# Fitting a nanobody to a bacterial DIP2311-like domain

How does a binder hold a surface that mixes greasy side chains, charged lysines and exposed backbone? Carbon needs covering, backbone needs hydrogen-bond partners, and charges need compatible neighbors. That is the problem posed by this site on a bacterial protein, the transcriptional regulator DIP2311-like C-terminal domain-containing protein. Nothing here is measured in the lab: all structures and outcomes are computational predictions.

The target sequence is: MAKVQLNERQLKVIKRMLQTDIKGFEGGISAKKYMSITSTSKATATRDLQHMFAIKALKQIGSGRSVRYELNL

The starting nanobody is: QVQLQESGGGLVQAGGSLRLSCTYSGQGAEILAMGWFRQAPGKERETVATIRMATGYTQYADAVKGRFTISRDNAKDTVYLEMNSLKPEDTAVYYCASRSLLPGNYLSPNWGQGTQVTVSS

Backbone model:
């Protein structure tokens, strides 16, 4: 995978997931948690998470309203 | 900008132990996570173990839990994979990898060239 530029929201979330105790993120991050960290709309959070999934920075866990994302080293 | 160099592979009998080393460097890069991956002939590359560099949090594949330990030594810029109770099924090329943040907010994966581990019966 080639290097990919992250926006400031995505960077903030990635750093938070890597720099804190993962127990608060065990089972991954939801769109709601992403919104809380970045203070953005659900549409923007969904788009940002889907982008990080598409570039394989995240992997998807679950589906539908229970979808979450976990770091994909 | 991130460079990875593996060492420590070799031939060992079943039940034996090896320690792999991965030395990392890179100006201007923040290394966020590192890990070990392996690929056996005819199989897909799979995750073995990962470590988050800020917290030390580790994760392991089920197949290696209790036998392998990933660790780091920040003074030597090195991540280790200690492999105990080795089985023939552990035979593979082992790769060190990193996920790094580069200047300009680029997220970049890096891979080493790999080191062969062969476990004989």
């Amino acid at each position: 995978m080639a290097k990919v530029q992250l926006n400031e929201r995505q960077l903030k979330v990635i750093k938070r997931m890597l720099q804190t105790d993962i127990k608060g993120f065990e089972g991954g991050i939801s769109a709601k948690k992403y919104m809380s960290i970045t203070s953005t709309s659900k549409a923007t959070a969904t788009r940002d998470l889907q982008h990080m999934f598409a570039i394989k920075a995240l992997k998807q866990i679950g589906s539908g309203r229970s979808v979450r994302y976990e770091l994909n080293l | 900008q991130v460079q990875l160099q593996e060492s420590g592979g070799g031939l060992v009998q079943a039940g034996g132990s090896l320690r792999l080393s991965c030395t990392y460097s890179g100006q201007g890069a923040e290394i966020l996570a590192m890990g070990w991956f392996r690929q056996a002939p005819g199989k897909e590359r799979e995750t073995v173990a990962t470590i988050r560099m800020a917290t030390g949090y580790t994760q392991y594949a089920d197949a290696v839990k209790g036998r392998f330990t990933i660790s780091r030594d920040n003074a030597k810029d090195t991540v280790y994979l200690e492999m105990n109770s080795l089985k023939p099924e552990d035979t593979a090329v082992y790769y060190c990898a990193s996920r790094s943040l580069l200047p300009g907010n680029y997220l970049s994966p890096n891979w080493g060239q790999g080191t062969q581990v062969t476990v004989s019966s």

Numbering runs sequentially along each chain, without an antibody scheme. At the start, the nanobody's CDR3 loop pairs backbone to backbone with the target strand at V4 and L6. CDR1 and CDR2 meet the target's helix around K15, L18 and Q19, while several binder residues gather around L73, the last target residue shown. Replacements are always in the binder, and each trial is built on and compared with the best design so far, the current lead.

1. What does A33L do in CDR1? It ranks far higher and becomes the current lead. Alanine touches only target L73, whereas leucine reaches both L71 and L73. Binder A97 also comes into contact with L73. The longer hydrocarbon side chain probably covers this greasy patch more fully.

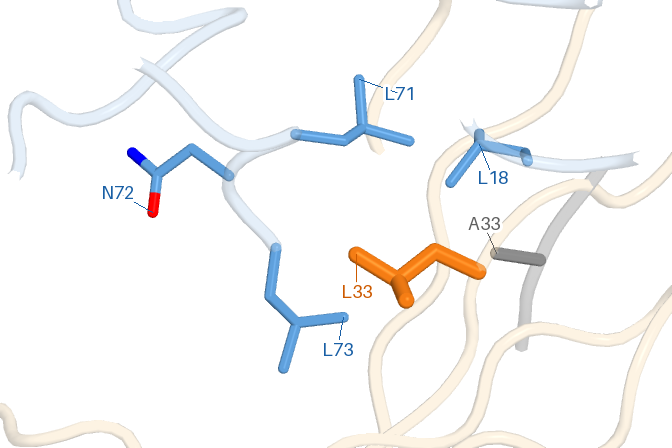
A33L beside target L18, L71, N72 and L73, with the old side chain in gray, the new one in orange and the target's residues in blue. Throughout, dashed lines are the polar contacts of just the one model drawn; some don't hold up in repeat predictions, and the text doesn't count them.

2. How does A97Y fare at the base of CDR3? Computed binding goes down, so it is set aside. Alanine rests against target L73, but tyrosine only grazes it, and binder L33 and T50 lose their hold on that leucine too. In this design, the ring seems to disturb the packing around it.

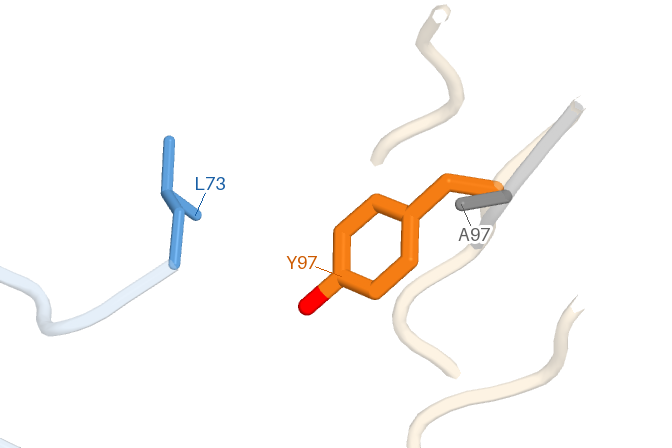
A97Y and target L73, with the old binder laid onto the new pose.

3. What happens with Y106W+P109R, both in CDR3? The pair ranks higher and is carried forward. Tryptophan covers target K3, V4 and Q5, just as tyrosine does. Proline lies against target M1, while R109 pairs its backbone with A2, packs against L73 and hydrogen-bonds to that residue's backbone. Arginine offers a backbone NH that proline lacks, plus a long polar side chain, though this trial alone cannot divide the credit.

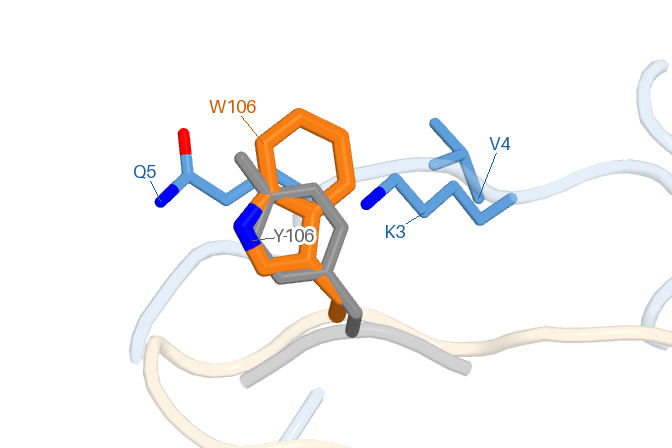
Y106W beside target K3, V4 and Q5.

4. And W106H+R109M at the same positions? This design ranks far lower and is dropped. Histidine touches target K3 and Q5 but misses V4. Methionine keeps the backbone pairing with A2 and the packing against L73, but cannot supply arginine's side-chain hydrogen bond. Either loss could matter.

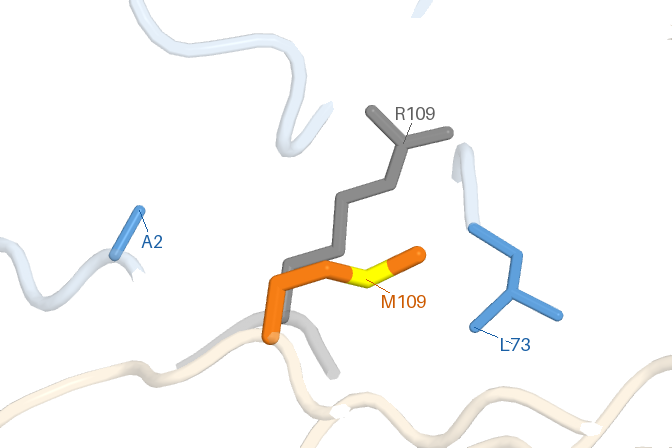
R109M beside target A2 and L73.

5. What about W106Y by itself? It is predicted to be harmless, with no clear gain, so W106 stays. Both rings lie across target K3, V4 and Q5. Since restoring tyrosine makes so little difference, the improvement in trial 3 appears to come from P109R.

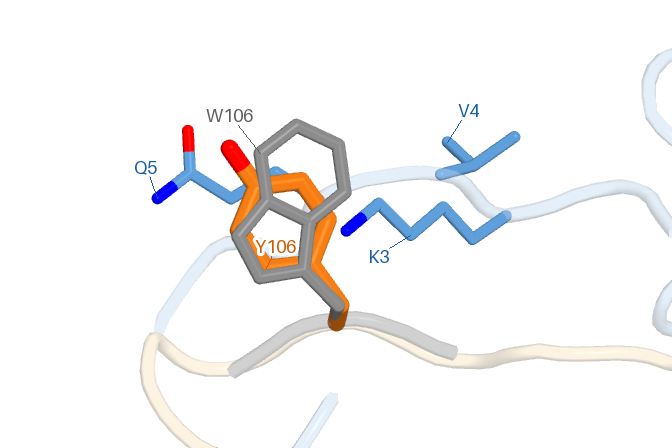
W106Y against target K3, V4 and Q5.

6. What does S108W do in CDR3? Computed binding drops sharply, and serine is kept. Serine only brushes target A2 and K3, but with tryptophan the model cannot settle on a reliable pose, leaving no new contacts to interpret. The position lies between binder L107 and R109, which both pair with target backbone, so the loop's shape may be sensitive here.

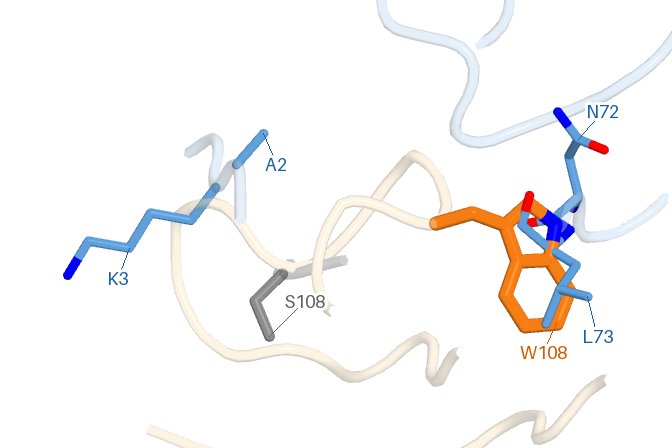
S108W near target A2, K3, N72 and L73, with the variant laid onto the earlier design's pose.

7. How does Y57Q+A97Y fare, in CDR2 and CDR3? It ranks far higher and takes over as the current lead. Y57 has no consistent target contact, whereas glutamine lies against target D21 and I22 and hydrogen-bonds to D21 and the backbone of I22. Its flexible amide seems suited to this partly polar patch. Y97 now packs against target L73, and binder E30 forms a salt bridge with K15. A97Y alone ranks lower in trial 2, which points toward glutamine, but the surrounding design has changed and the two may cooperate.

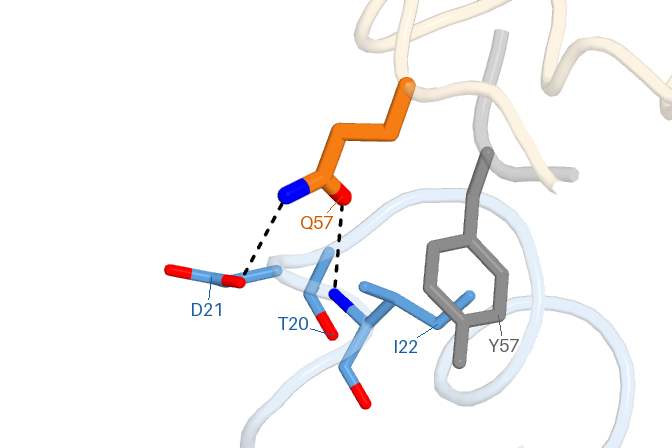
Y57Q beside target T20, D21 and I22.

8. What comes of R99V+G104S in CDR3? The pair is predicted to be harmful and is left behind. R99 hydrogen-bonds to the backbone of target N72, and valine trades that for packing against L73. Serine preserves glycine's backbone hydrogen bond to target Q5. The lost polar link is a plausible cause, but so is giving up glycine's flexibility.

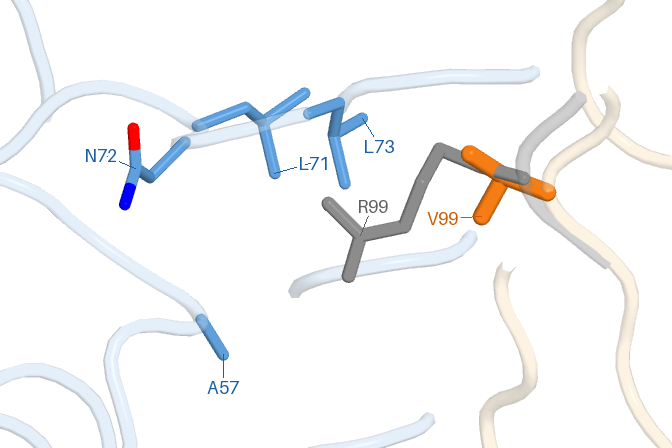
R99V near target A57, L71, N72 and L73.

9. What if the replacement is W106D? The design ranks far lower, and tryptophan remains. Aspartate still touches target K3 and hydrogen-bonds to the backbone of V4, but the packing over V4 and Q5 disappears. Binder R109 also loses its pairing with target A2. A small acid apparently cannot stand in for a broad ring, even beside a lysine.

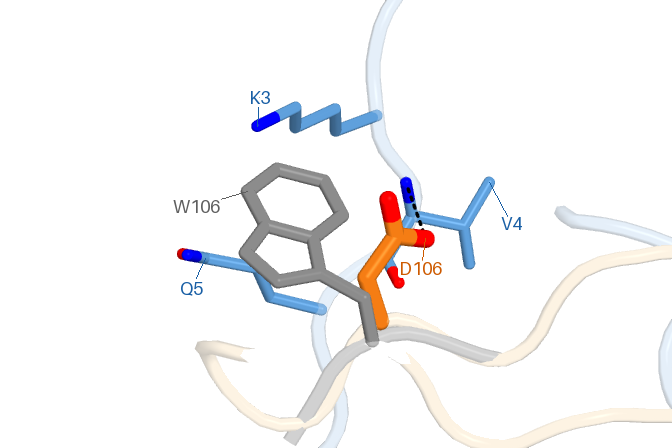
W106D beside target K3, V4 and Q5.

10. How do L101R+S108H work out in CDR3? Computed binding goes down steeply, so neither is kept. L101 lies against target L11 and K15; arginine keeps the L11 contact but brings a positive charge close to K15. H108 presses on target K3, which serine only skims. Repulsion is a reasonable suspect, though the change at 108 may contribute.

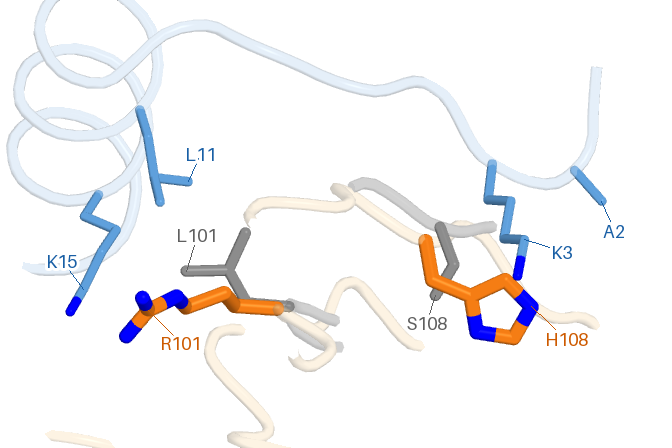
L101R+S108H with target A2, K3, L11 and K15.

11. What about Q57Y+W106Y, which restores two starting residues? It ranks lower and is not adopted. Y57 lies against target D21 and I22 without glutamine's hydrogen bonds, and binder R52 and Q59 lose contact with I22. Y106 covers the same strand residues as tryptophan. Given trial 5, position 57 is the likelier cause.

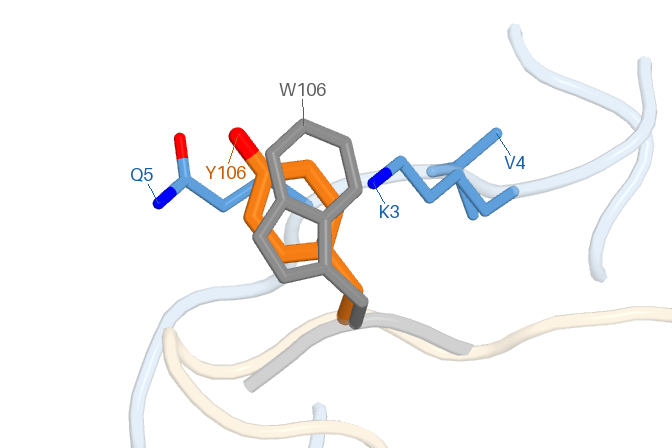
W106Y over target K3, V4 and Q5.

12. What do L102K+S108A do in CDR3? Together they are predicted to be very harmful, and the current lead stands. L102 hardly meets target K3, but lysine puts a like charge near it. A108 packs against K3 more than serine does, while binder L33 and R109 lose their packing against target L73. Repulsion could be responsible, as could losing serine, even to a smaller residue.

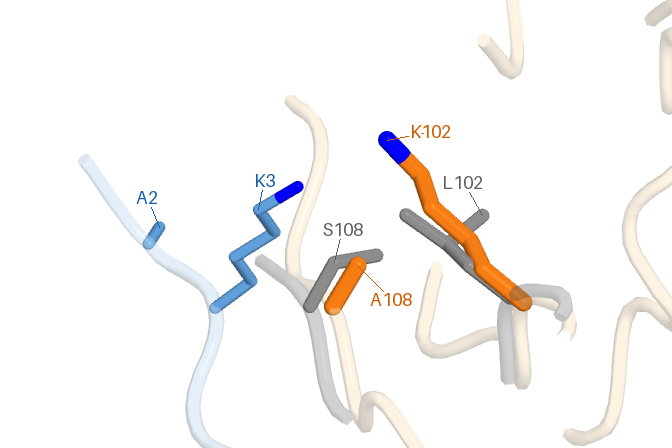
L102K+S108A near target A2 and K3.

13. How does A54L+G104H fare, across CDR2 and CDR3? Computed binding goes down, and both are discarded. Leucine touches target Q19 as alanine does, and histidine keeps glycine's backbone hydrogen bond to Q5. Elsewhere, binder R109 loses its bond to the backbone of target K56 and its packing against L73. The unchanged local contacts do not explain the decline.

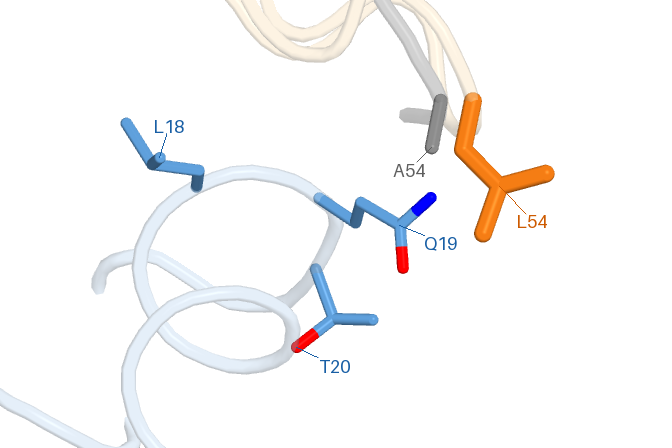
A54L beside target L18, Q19 and T20.

14. What follows from A54P+R109G? The design ranks far lower and goes no further. Proline in CDR2 makes only glancing contact with target Q19. Glycine in CDR3 retains the backbone pairing with target A2, but gives up arginine's packing against L73 and its hydrogen bonds to the backbone of K56 and N72. Backbone pairing alone may be insufficient, although proline could also be unsettling CDR2.

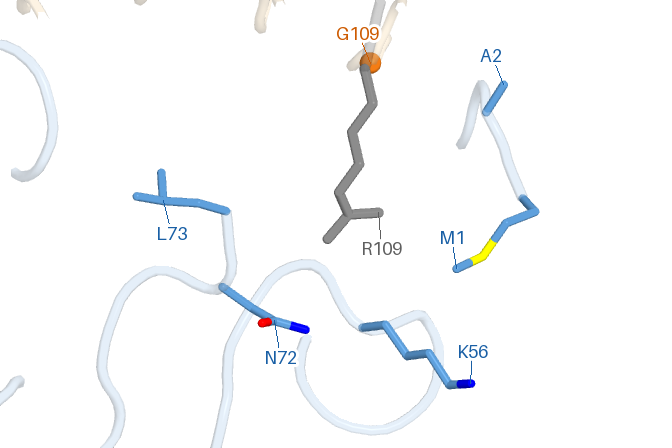
R109G with target M1, A2, K56, N72 and L73.

15. What does W106Y do now that Q57 and Y97 are present? The ranking is essentially level, so W106 is retained. Either ring spans target K3, V4 and Q5, and no other contacts change. This strengthens the case that losing Q57 accounts for the decline in trial 11.

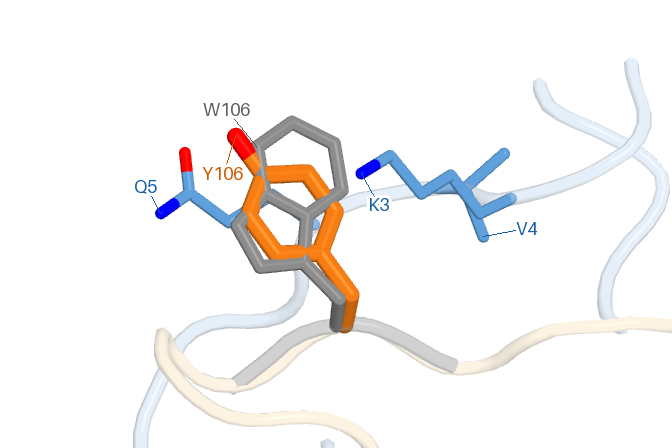
W106Y alongside target K3, V4 and Q5.

16. How about Y97R+R109Q, on opposite sides of CDR3? Computed binding falls a long way, and the pair is rejected. R97 exchanges tyrosine's packing against target L73 for a hydrogen bond to its backbone. Q109 keeps the pairing with target A2 but loses arginine's contacts with K56, N72 and L73. Both remove packing from L73, which may explain the drop, though their effects cannot be separated.

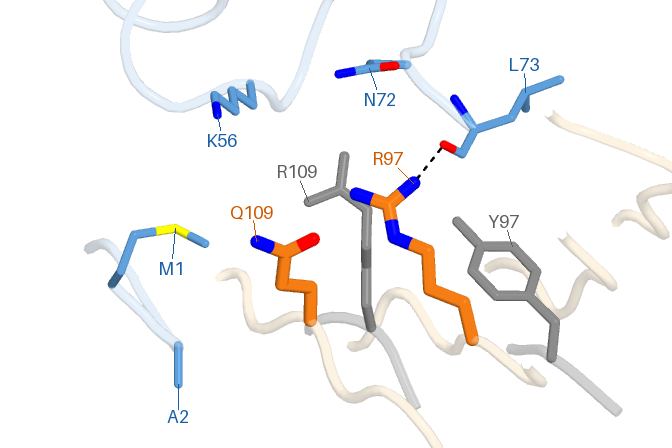
Y97R+R109Q with target M1, A2, K56, N72 and L73.

17. What does Q59V do in CDR2? It is predicted to be harmless but no better, so glutamine stays. Q59 rests against target I22, while the shorter valine scarcely reaches it. That contact seems to contribute little.

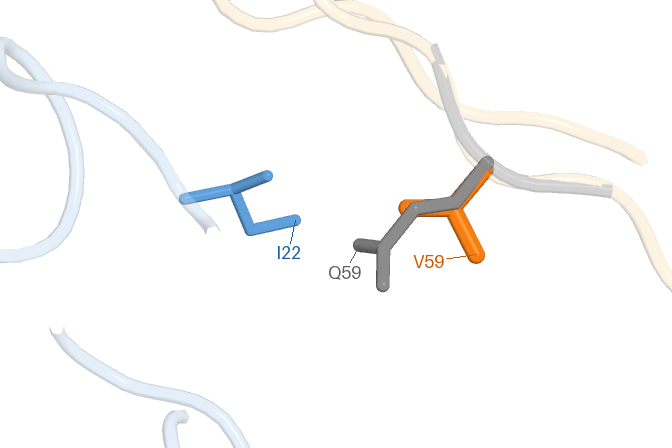
Q59V beside target I22.

The best design overall is the one from trial 7, carrying A33L+Y57Q+A97Y+Y106W+P109R. It ranks far higher than the start, and the model is confident of its interface.

Its sequence is: QVQLQESGGGLVQAGGSLRLSCTYSGQGAEILLMGWFRQAPGKERETVATIRMATGQTQYADAVKGRFTISRDNAKDTVYLEMNSLKPEDTAVYYCYSRSLLPGNWLSRNWGQGTQVTVSS

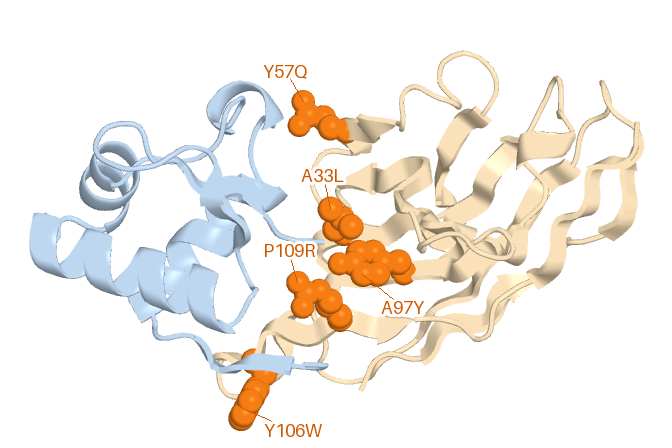
The whole final complex, with the target in pale blue, the binder in pale orange and side chains that differ from the start as orange spheres.

So what does this target want? The predictions favor a CDR3 that follows the target's opening strand, with binder N105, L107 and R109 pairing with the backbone of L6, V4 and A2. They favor a large aromatic side chain at 106, tryptophan or tyrosine, over target K3, V4 and Q5. Around target L73, they favor leucine at 33 and arginine at 109, which both packs and reaches nearby backbone. Y97 packs there too, but its own benefit is unproven. At target D21 and I22, they favor the hydrogen-bonding amide of Q57, while position 59 accepts valine as well as glutamine.

The predictions argue against aspartate at 106 and tryptophan at 108. More tentatively, because the evidence comes from paired replacements, they favor keeping A54, R99, G104 and S108, and avoiding positive charges at 101 and 102, where the target's K15 and K3 lie close by.